# Mutating a nanobody against a DUF2867 protein

The target was a DUF2867 domain-containing protein from Alphaproteobacteria, possibly a single domain of it.

Target sequence: MIKAHAVPVPSDSVLAPLYVGADLLDAFAIHLPAGASGDLEVLARIAFERQAGWIRMLTWVRDAVMATVGVKSSRAIGAAAAARGLQVIGYLPLLSKSAGELVMGGDDRHLDFRAAILLRTGAAGGRELVVVTVVHCHNRLGRTYLAVIAPFHRTILRANLERAVRVMEG

Starting nanobody (VHH): QVQLQESGGGLVQAGGSLRLSCTTSGFIDSLDILSWFRQAPGEEREFVGRIYFEIGSARYADSVKGRFTISRDNAKNTFYLQMNSLKTEDTAVYYCAAIDLDESKSYWGQGTQVTVSS

Computed backbone of the complex, before any changes:
């Protein structure tokens, strides 16, 4: 069974200028099966758009907690992006795409976040999907919110990556 | 293709002021985020300040808040870092970096030395 694992943040990501001073900075990778698509948008949609029911329930709980502290919910972020004509993957606005990197993210008055999805060659020569997350908090409420949600973020991200690989294998 | 060049570094007395420039070879309207960093010898690179073009706001490190200000001059394709009330601990090589999300690229300048004497 292929597991998601923590990796050093890639130094060549478009997001590298945001790493210094980040309140959250992590990266997770997962090995892709040989037949997986080479198209990053396809990979990102498998991982983040078509979530298992229990992952959707955790996301709903997270969004309810976000509402109590005044941070935009995932749906509010996606709706605002759609109103601006941006594509959305799951609830994350797509900010840019290229053959080697997708960038998603949003800003509000408490924090901003960016996520990058990259395709890399792993140590064994296979391909890996790498997801980088960068968060910058603007105030104490943002930092408090981040402290609460960071374990959920890591759990959901790892689960999404592992589910996506199971889908690609089947 | 954007290229960044810092200038305006030099030697300044503590309590003095200095303005750094980050000049781009392309239109700065194509950039989404510009950041200033600094690095003292033997130290890790430190965040100084950042400006987000879409929302027009800037964020600064606590160590420089109230003393440093980022501004821009679109006609000159230049960003500025105004540094006031300088301290000896501000001595470092200062870098600008930019993100162009439309091109999915990031760019770094070569750095300019700032030395603050007591």

The site comprised a nonpolar patch around the target's helical P17 and L18, strand residues L95 and S96, and charged residues including R84 and D112. All effects on binding described here, like the structures, were computed rather than measured. Numbering is sequential along each chain, with no antibody scheme. Each step mutated the parent, meaning the best nanobody so far.

## Step 1: L101I/K105R

In CDR3, L101 lay against target L95 and made a backbone hydrogen bond to S96, while K105 grazed target V14. The mutations were predicted to impair binding, and the starting design remained the parent. No reliable complex emerged. Isoleucine branches close to the backbone and may have distorted the loop.

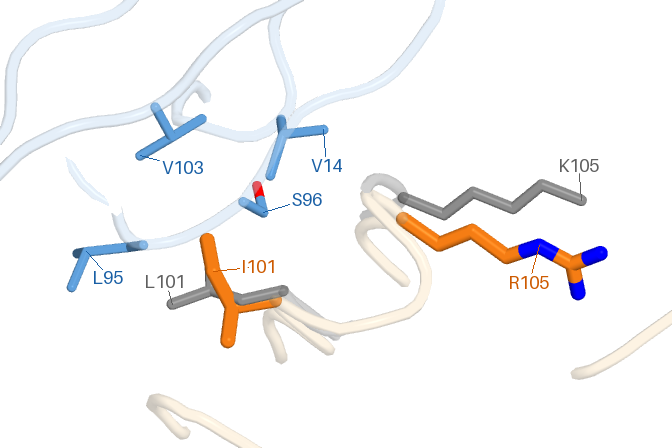
L101I/K105R near target V14, L95 and S96, with old side chains gray, new ones orange and target residues blue. The close-ups each come from a single predicted structure, whose polar contacts are dashed; the discussion ignores those that don't recur across predictions.

## Step 2: S35W/R50M

S35 in CDR1 brushed target P17. R50 in CDR2 hydrogen-bonded to that proline's backbone and touched target L18. The variant was inferior by the score and was dropped. Its placement was uncertain, but methionine cannot supply arginine's hydrogen bond, and tryptophan may have crowded the patch.

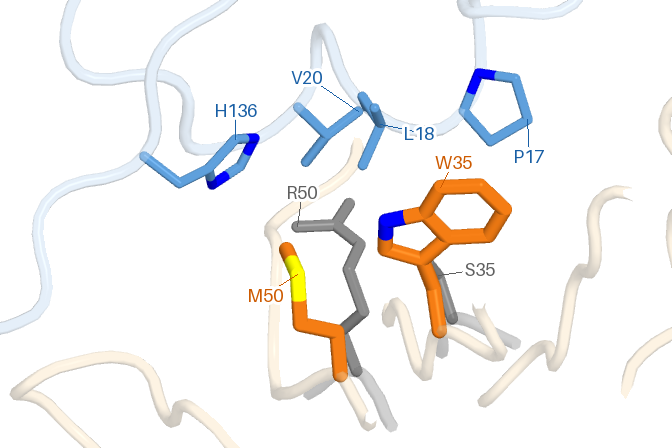
S35W/R50M beside target P17, L18, V20 and H136.

## Step 3: Y52V/E54L

In CDR2, Y52 hydrogen-bonded to target D112, and E54 formed a salt bridge with target R84. Replacing both was expected to hurt, so the parent stayed. No dependable pose was found. Two nonpolar side chains would plausibly leave those target charges without partners.

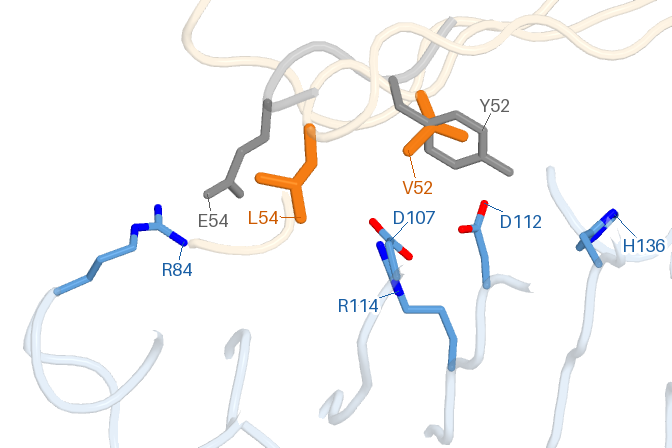
Y52V/E54L with target R84, D107, D112 and R114.

## Step 4: R59N/S106W

R59 in CDR2 paired with the charge of target D23, and S106 in CDR3 sat against target V14 and P17. By the score, the variant was inferior and was set aside. Its contacts could not be assigned. Lost charge, excess bulk at position 106, or both may have been responsible.

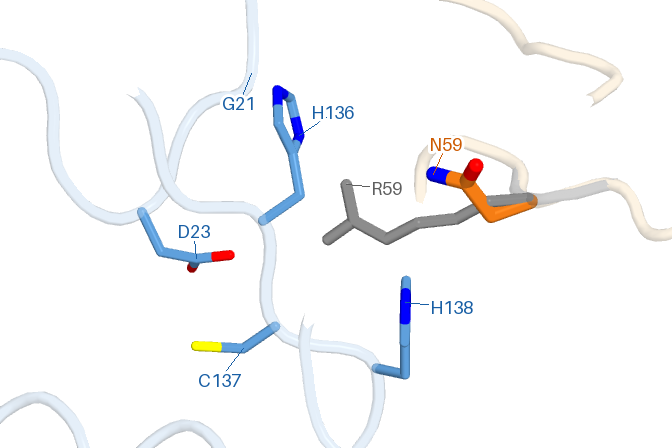
R59N overlaid on the parent's pose, near target D23, H136 and H138.

## Step 5: G56S/S57T

Neither CDR2 residue had a steady contact with the target. This pair was predicted to improve binding, and the variant became the parent. The new residues made no lasting contact either, so contacts did not explain the gain. Replacing a flexible glycine and adding a branched threonine might have steadied the loop.

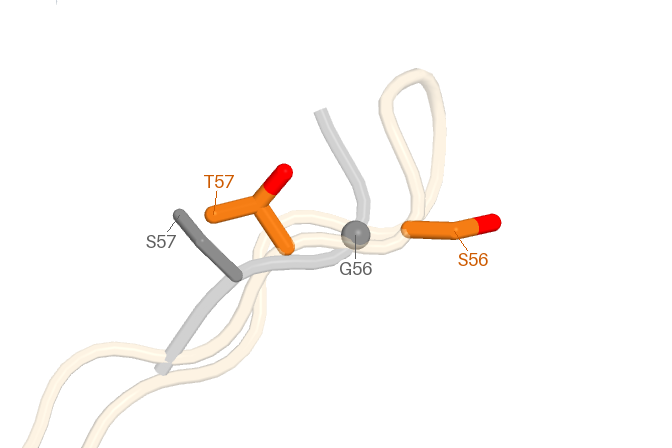
G56S/S57T, with no target residue close enough to be drawn.

## Step 6: L101D/S106T

L101 rested on target L95 and S96, with its backbone bond to the latter, and S106 touched target V14 and P17. The mutations were expected to hurt greatly and were not kept. The binding mode was unresolved. Burying aspartate beside nonpolar residues is costly, and threonine's extra methyl may also have fitted poorly.

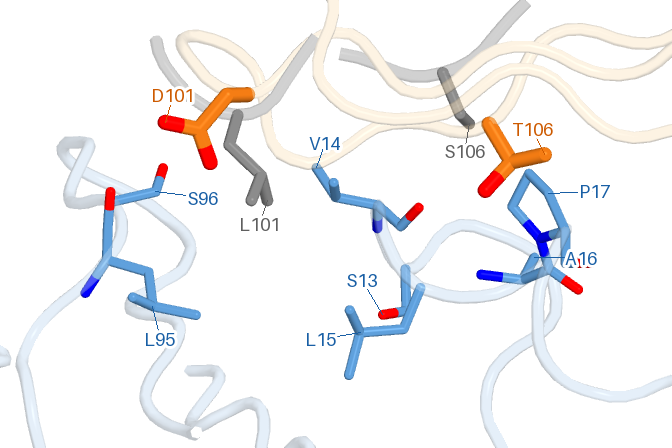
L101D/S106T overlaid on the parent's pose, with target V14, P17, L95 and S96.

## Step 7: A58T/L101Y

A58 in CDR2 had no persistent target contact, while L101 still met target L95 and S96. The variant was far superior by the score and became the parent.

Y101 retained leucine's contacts and backbone bond, added packing against target V14 and V103, and hydrogen-bonded to target R114. Nanobody S104 gained a bond to the backbone of target K97, whereas T58 found no steady partner. Tyrosine probably suited this spot because its ring can cover nonpolar surface while its hydroxyl reaches a polar group, although a contribution from T58 could not be excluded.

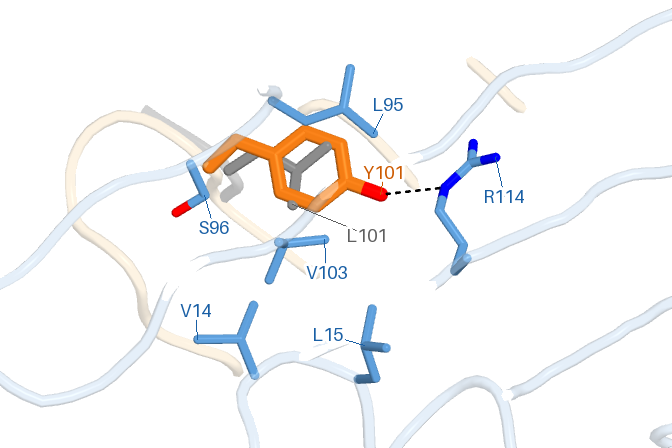
L101Y among target V14, L95, S96, V103 and R114.

## Step 8: L31F/Y101L

L31 in CDR1 made no regular target contact, whereas Y101 engaged target V14, L95, S96, V103 and R114. Binding was predicted to be strongly impaired, and the parent was retained.

F31 did not engage the target, L101 touched only target V103, and nanobody S104 lost its bonds to target S96 and K97. New contacts from nanobody R45 to target V20 and from nanobody R59 to the backbone of target D108 apparently did not compensate.

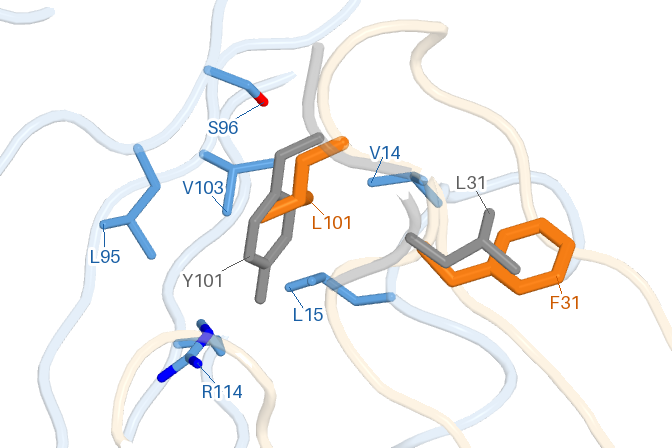
L31F/Y101L, shown with target V14, L95, S96, V103 and R114.

## Step 9: R59F/Y101D

In this parent, R59 hydrogen-bonded to target H136, H138 and the C137 backbone, while Y101 reached from target V14 to R114. The pair was far inferior by the score and was discarded. No trustworthy pose resulted. Phenylalanine cannot make arginine's hydrogen bonds and aspartate lacks tyrosine's ring, so both regions may have suffered.

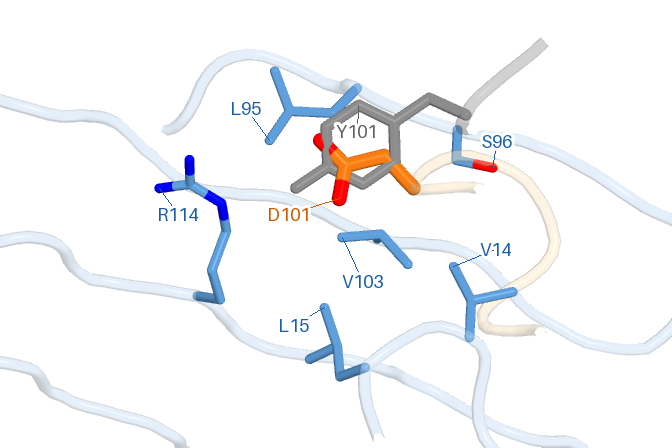
Y101D overlaid on the parent's pose, near target V14, L95, V103 and R114.

## Step 10: I33M/R59L

I33 in CDR1 leaned on target L18, and R59 bonded to the target's H136–H138 segment. These mutations were expected to hurt considerably, leaving the parent unchanged. The complex could not be modelled reliably. Leucine offers no side-chain hydrogen bonds, and flexible methionine may have fitted less snugly than isoleucine.

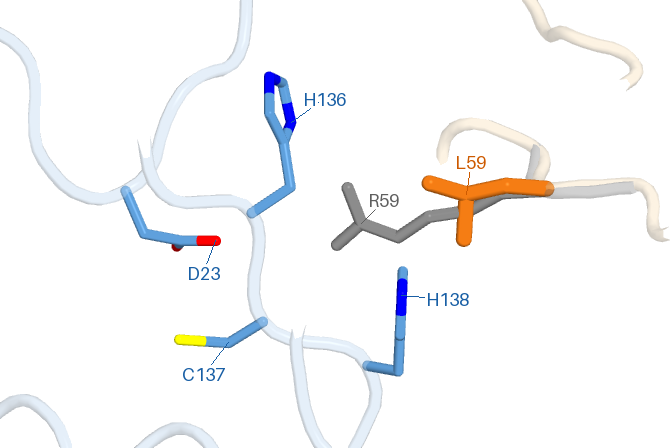
R59L overlaid on the parent's pose, beside target D23, H136, C137 and H138.

## Step 11: E54A/Y101L

E54 held the salt bridge to target R84, and Y101 lay across target V14, L95, S96 and V103 while bonding to R114. A large impairment of binding was predicted, and the variant was rejected.

A54 had no steady contact. L101 still touched target V14, S96 and V103 but made no hydrogen bonds to the target, and nanobody S104 lost its own. The loss of polar links in both loops likely contributed.

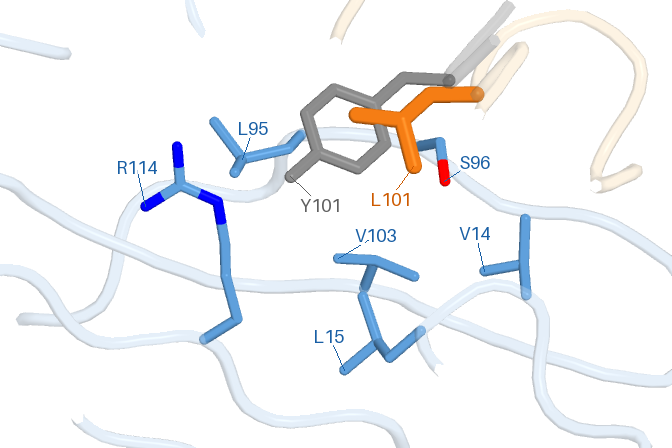
Y101L with target V14, L95, S96, V103 and R114.

## Step 12: I55N/S106M

I55 in CDR2 touched target D107, and S106 nestled against target V14 and P17. The variant proved far inferior by the score and went no further. Its position on the target was uncertain. As in steps 4 and 6, a larger residue at 106 may have lacked room, though each case included another mutation.

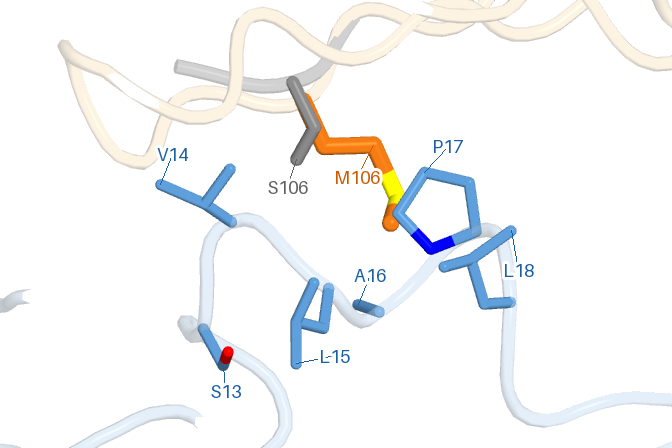
S106M overlaid on the parent's pose, along target S13 through L18.

## Step 13: A97Y/Y101Q

A97 in CDR3 contacted target P17, and Y101 covered the surface around target L95 and V103. The changes were predicted to impair binding severely, so the parent stood. No convincing arrangement emerged. Tyrosine at 97 may have collided with the proline, while glutamine at 101 offered polarity without a broad ring.

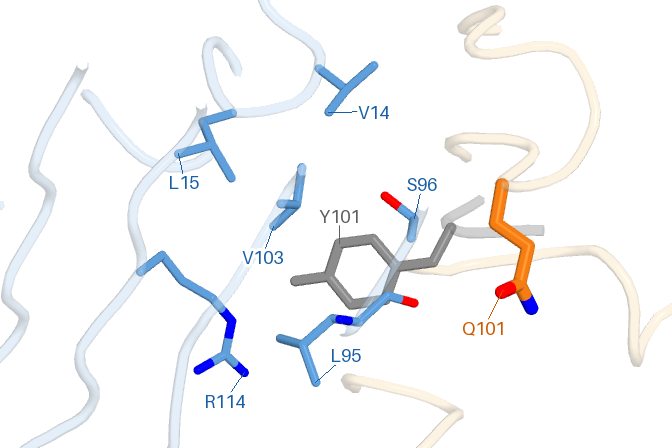
Y101Q near target V14, L95, S96, V103 and R114.

## Step 14: I99P/S104N

In CDR3, I99 pressed against target V14, P17 and L18, and S104 hydrogen-bonded to target S96 and the K97 backbone. This combination was expected to hurt substantially and was abandoned. New contacts could not be established. Proline restricts the backbone and removes an amide hydrogen, which may have reshaped CDR3, and asparagine may have been too long to reproduce serine's bonds.

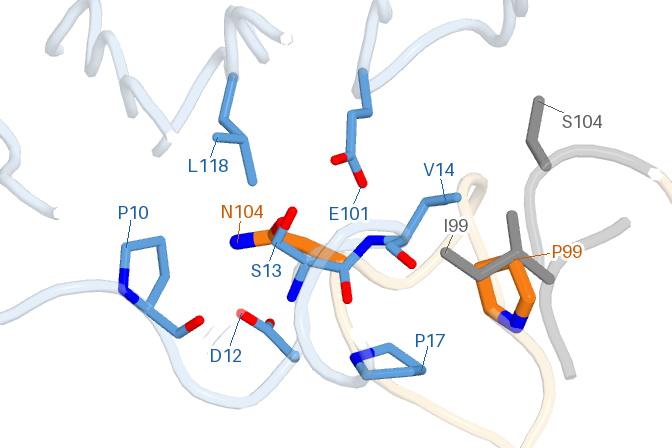
I99P/S104N overlaid on the parent's pose, with target S13, V14, P17 and E101.

## Step 15: Y101L/S104G

Y101 and S104 both hydrogen-bonded to target S96, and also to target R114 and K97, respectively. By the score the variant was far inferior, and it was not carried forward.

L101 kept the backbone bond and touched target S96 and V103, but G104 only skimmed target V14 and S98. The backbone bond evidently could not make up for reduced packing and the missing hydroxyls.

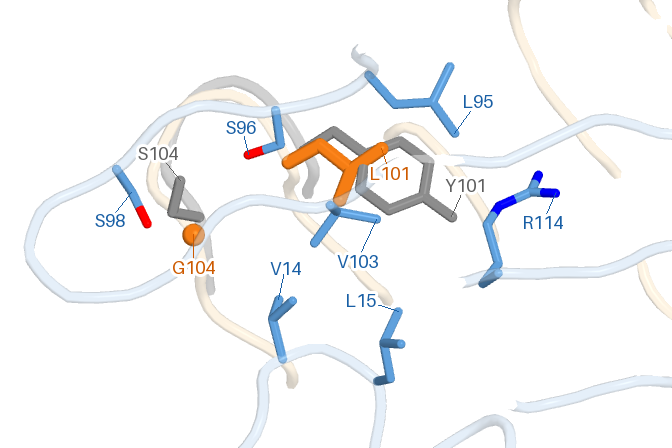
Y101L/S104G beside target V14, S96, S98, V103 and R114.

## Step 16: F53V/I55S

In CDR2, F53 had no stable target contact, and I55 lay against target D107. The mutations were expected to help, and the variant became the parent.

Neither new residue held a target contact, and nanobody Y52 stopped packing against target D112 while keeping its hydrogen bond. The contacts therefore did not account for the gain. Trimming nonpolar bulk near an acidic surface was one possible benefit.

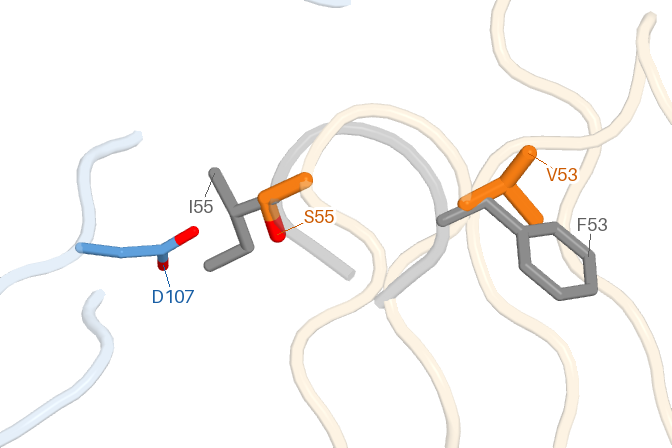
F53V/I55S with target D107.

## Step 17: E54A/Y101L

In the new parent, E54 still paired with target R84, and Y101 retained its packing and its bonds to target S96 and R114. The pair was predicted to impair binding, less sharply than in step 11, and was dropped.

A54 lost the salt bridge. L101 kept the backbone bond and touched target V14, L95 and V103, but not R114. Nanobody S104 lost its bond to target S96, and nanobody R50 switched its bond from target P17 to H136. The surviving backbone bond may have softened the penalty.

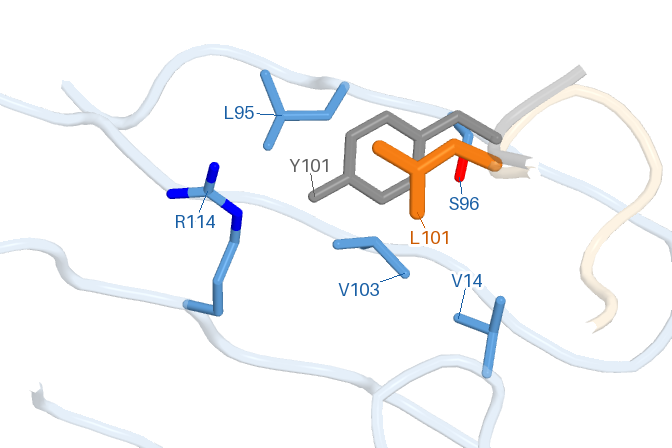
Y101L among target V14, L95, S96, V103 and R114.

## Step 18: R59Q/Y101L

R59 lay against and hydrogen-bonded to target H138, while Y101 occupied its place between target V14, L95 and R114. The variant was far inferior by the score, and the parent was kept. No reliable pose was obtained. Shorter, neutral glutamine may have missed the histidine, compounding the loss of tyrosine's ring and hydroxyl.

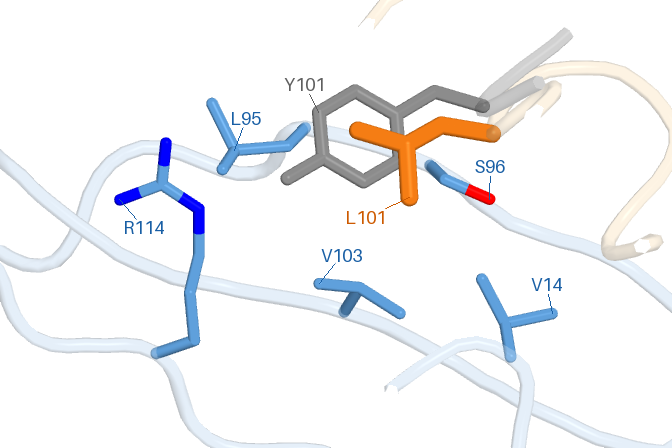
Y101L near target V14, L95, S96, V103 and R114.

## The final design and what the target favors

The best design came from step 16 and carried F53V/I55S/G56S/S57T/A58T/L101Y. It was far superior to the start by the score, with a confidently predicted interface.

Final sequence: QVQLQESGGGLVQAGGSLRLSCTTSGFIDSLDILSWFRQAPGEEREFVGRIYVESSTTRYADSVKGRFTISRDNAKNTFYLQMNSLKTEDTAVYYCAAIDYDESKSYWGQGTQVTVSS

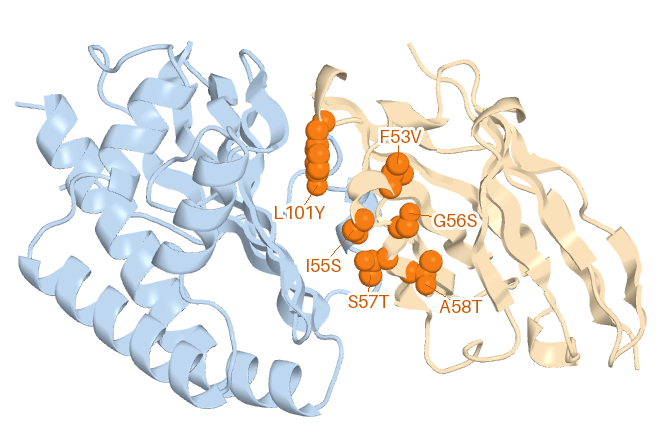
The whole final complex, with the target pale blue, the nanobody pale orange and side chains differing from the start as orange spheres.

Mutations always came in pairs, so preferences at single positions remain inferences. The predictions most consistently favored tyrosine at nanobody position 101, with its ring against target V14, L95 and V103 and hydrogen bonds to target S96 and R114. A small hydroxyl side chain at nanobody position 104 added another link to that strand.

Around target P17, L18 and V20, they favored a nonpolar surface from nanobody I33, F37, F47, I99 and W108, with small residues at 97 and 106. The framework aromatics were never varied. Polar links completed the interface, with nanobody R50, Y52, E54 and R59 meeting the target's P17 backbone, D112, R84 and H138, respectively.

The predictions argued against replacing the nanobody's Y101, stripping those polar groups, putting proline at 99, or adding bulk beside target P17. They favored keeping that core intact while adjusting CDR2 positions with little direct contact, where small or polar side chains accompanied the gains.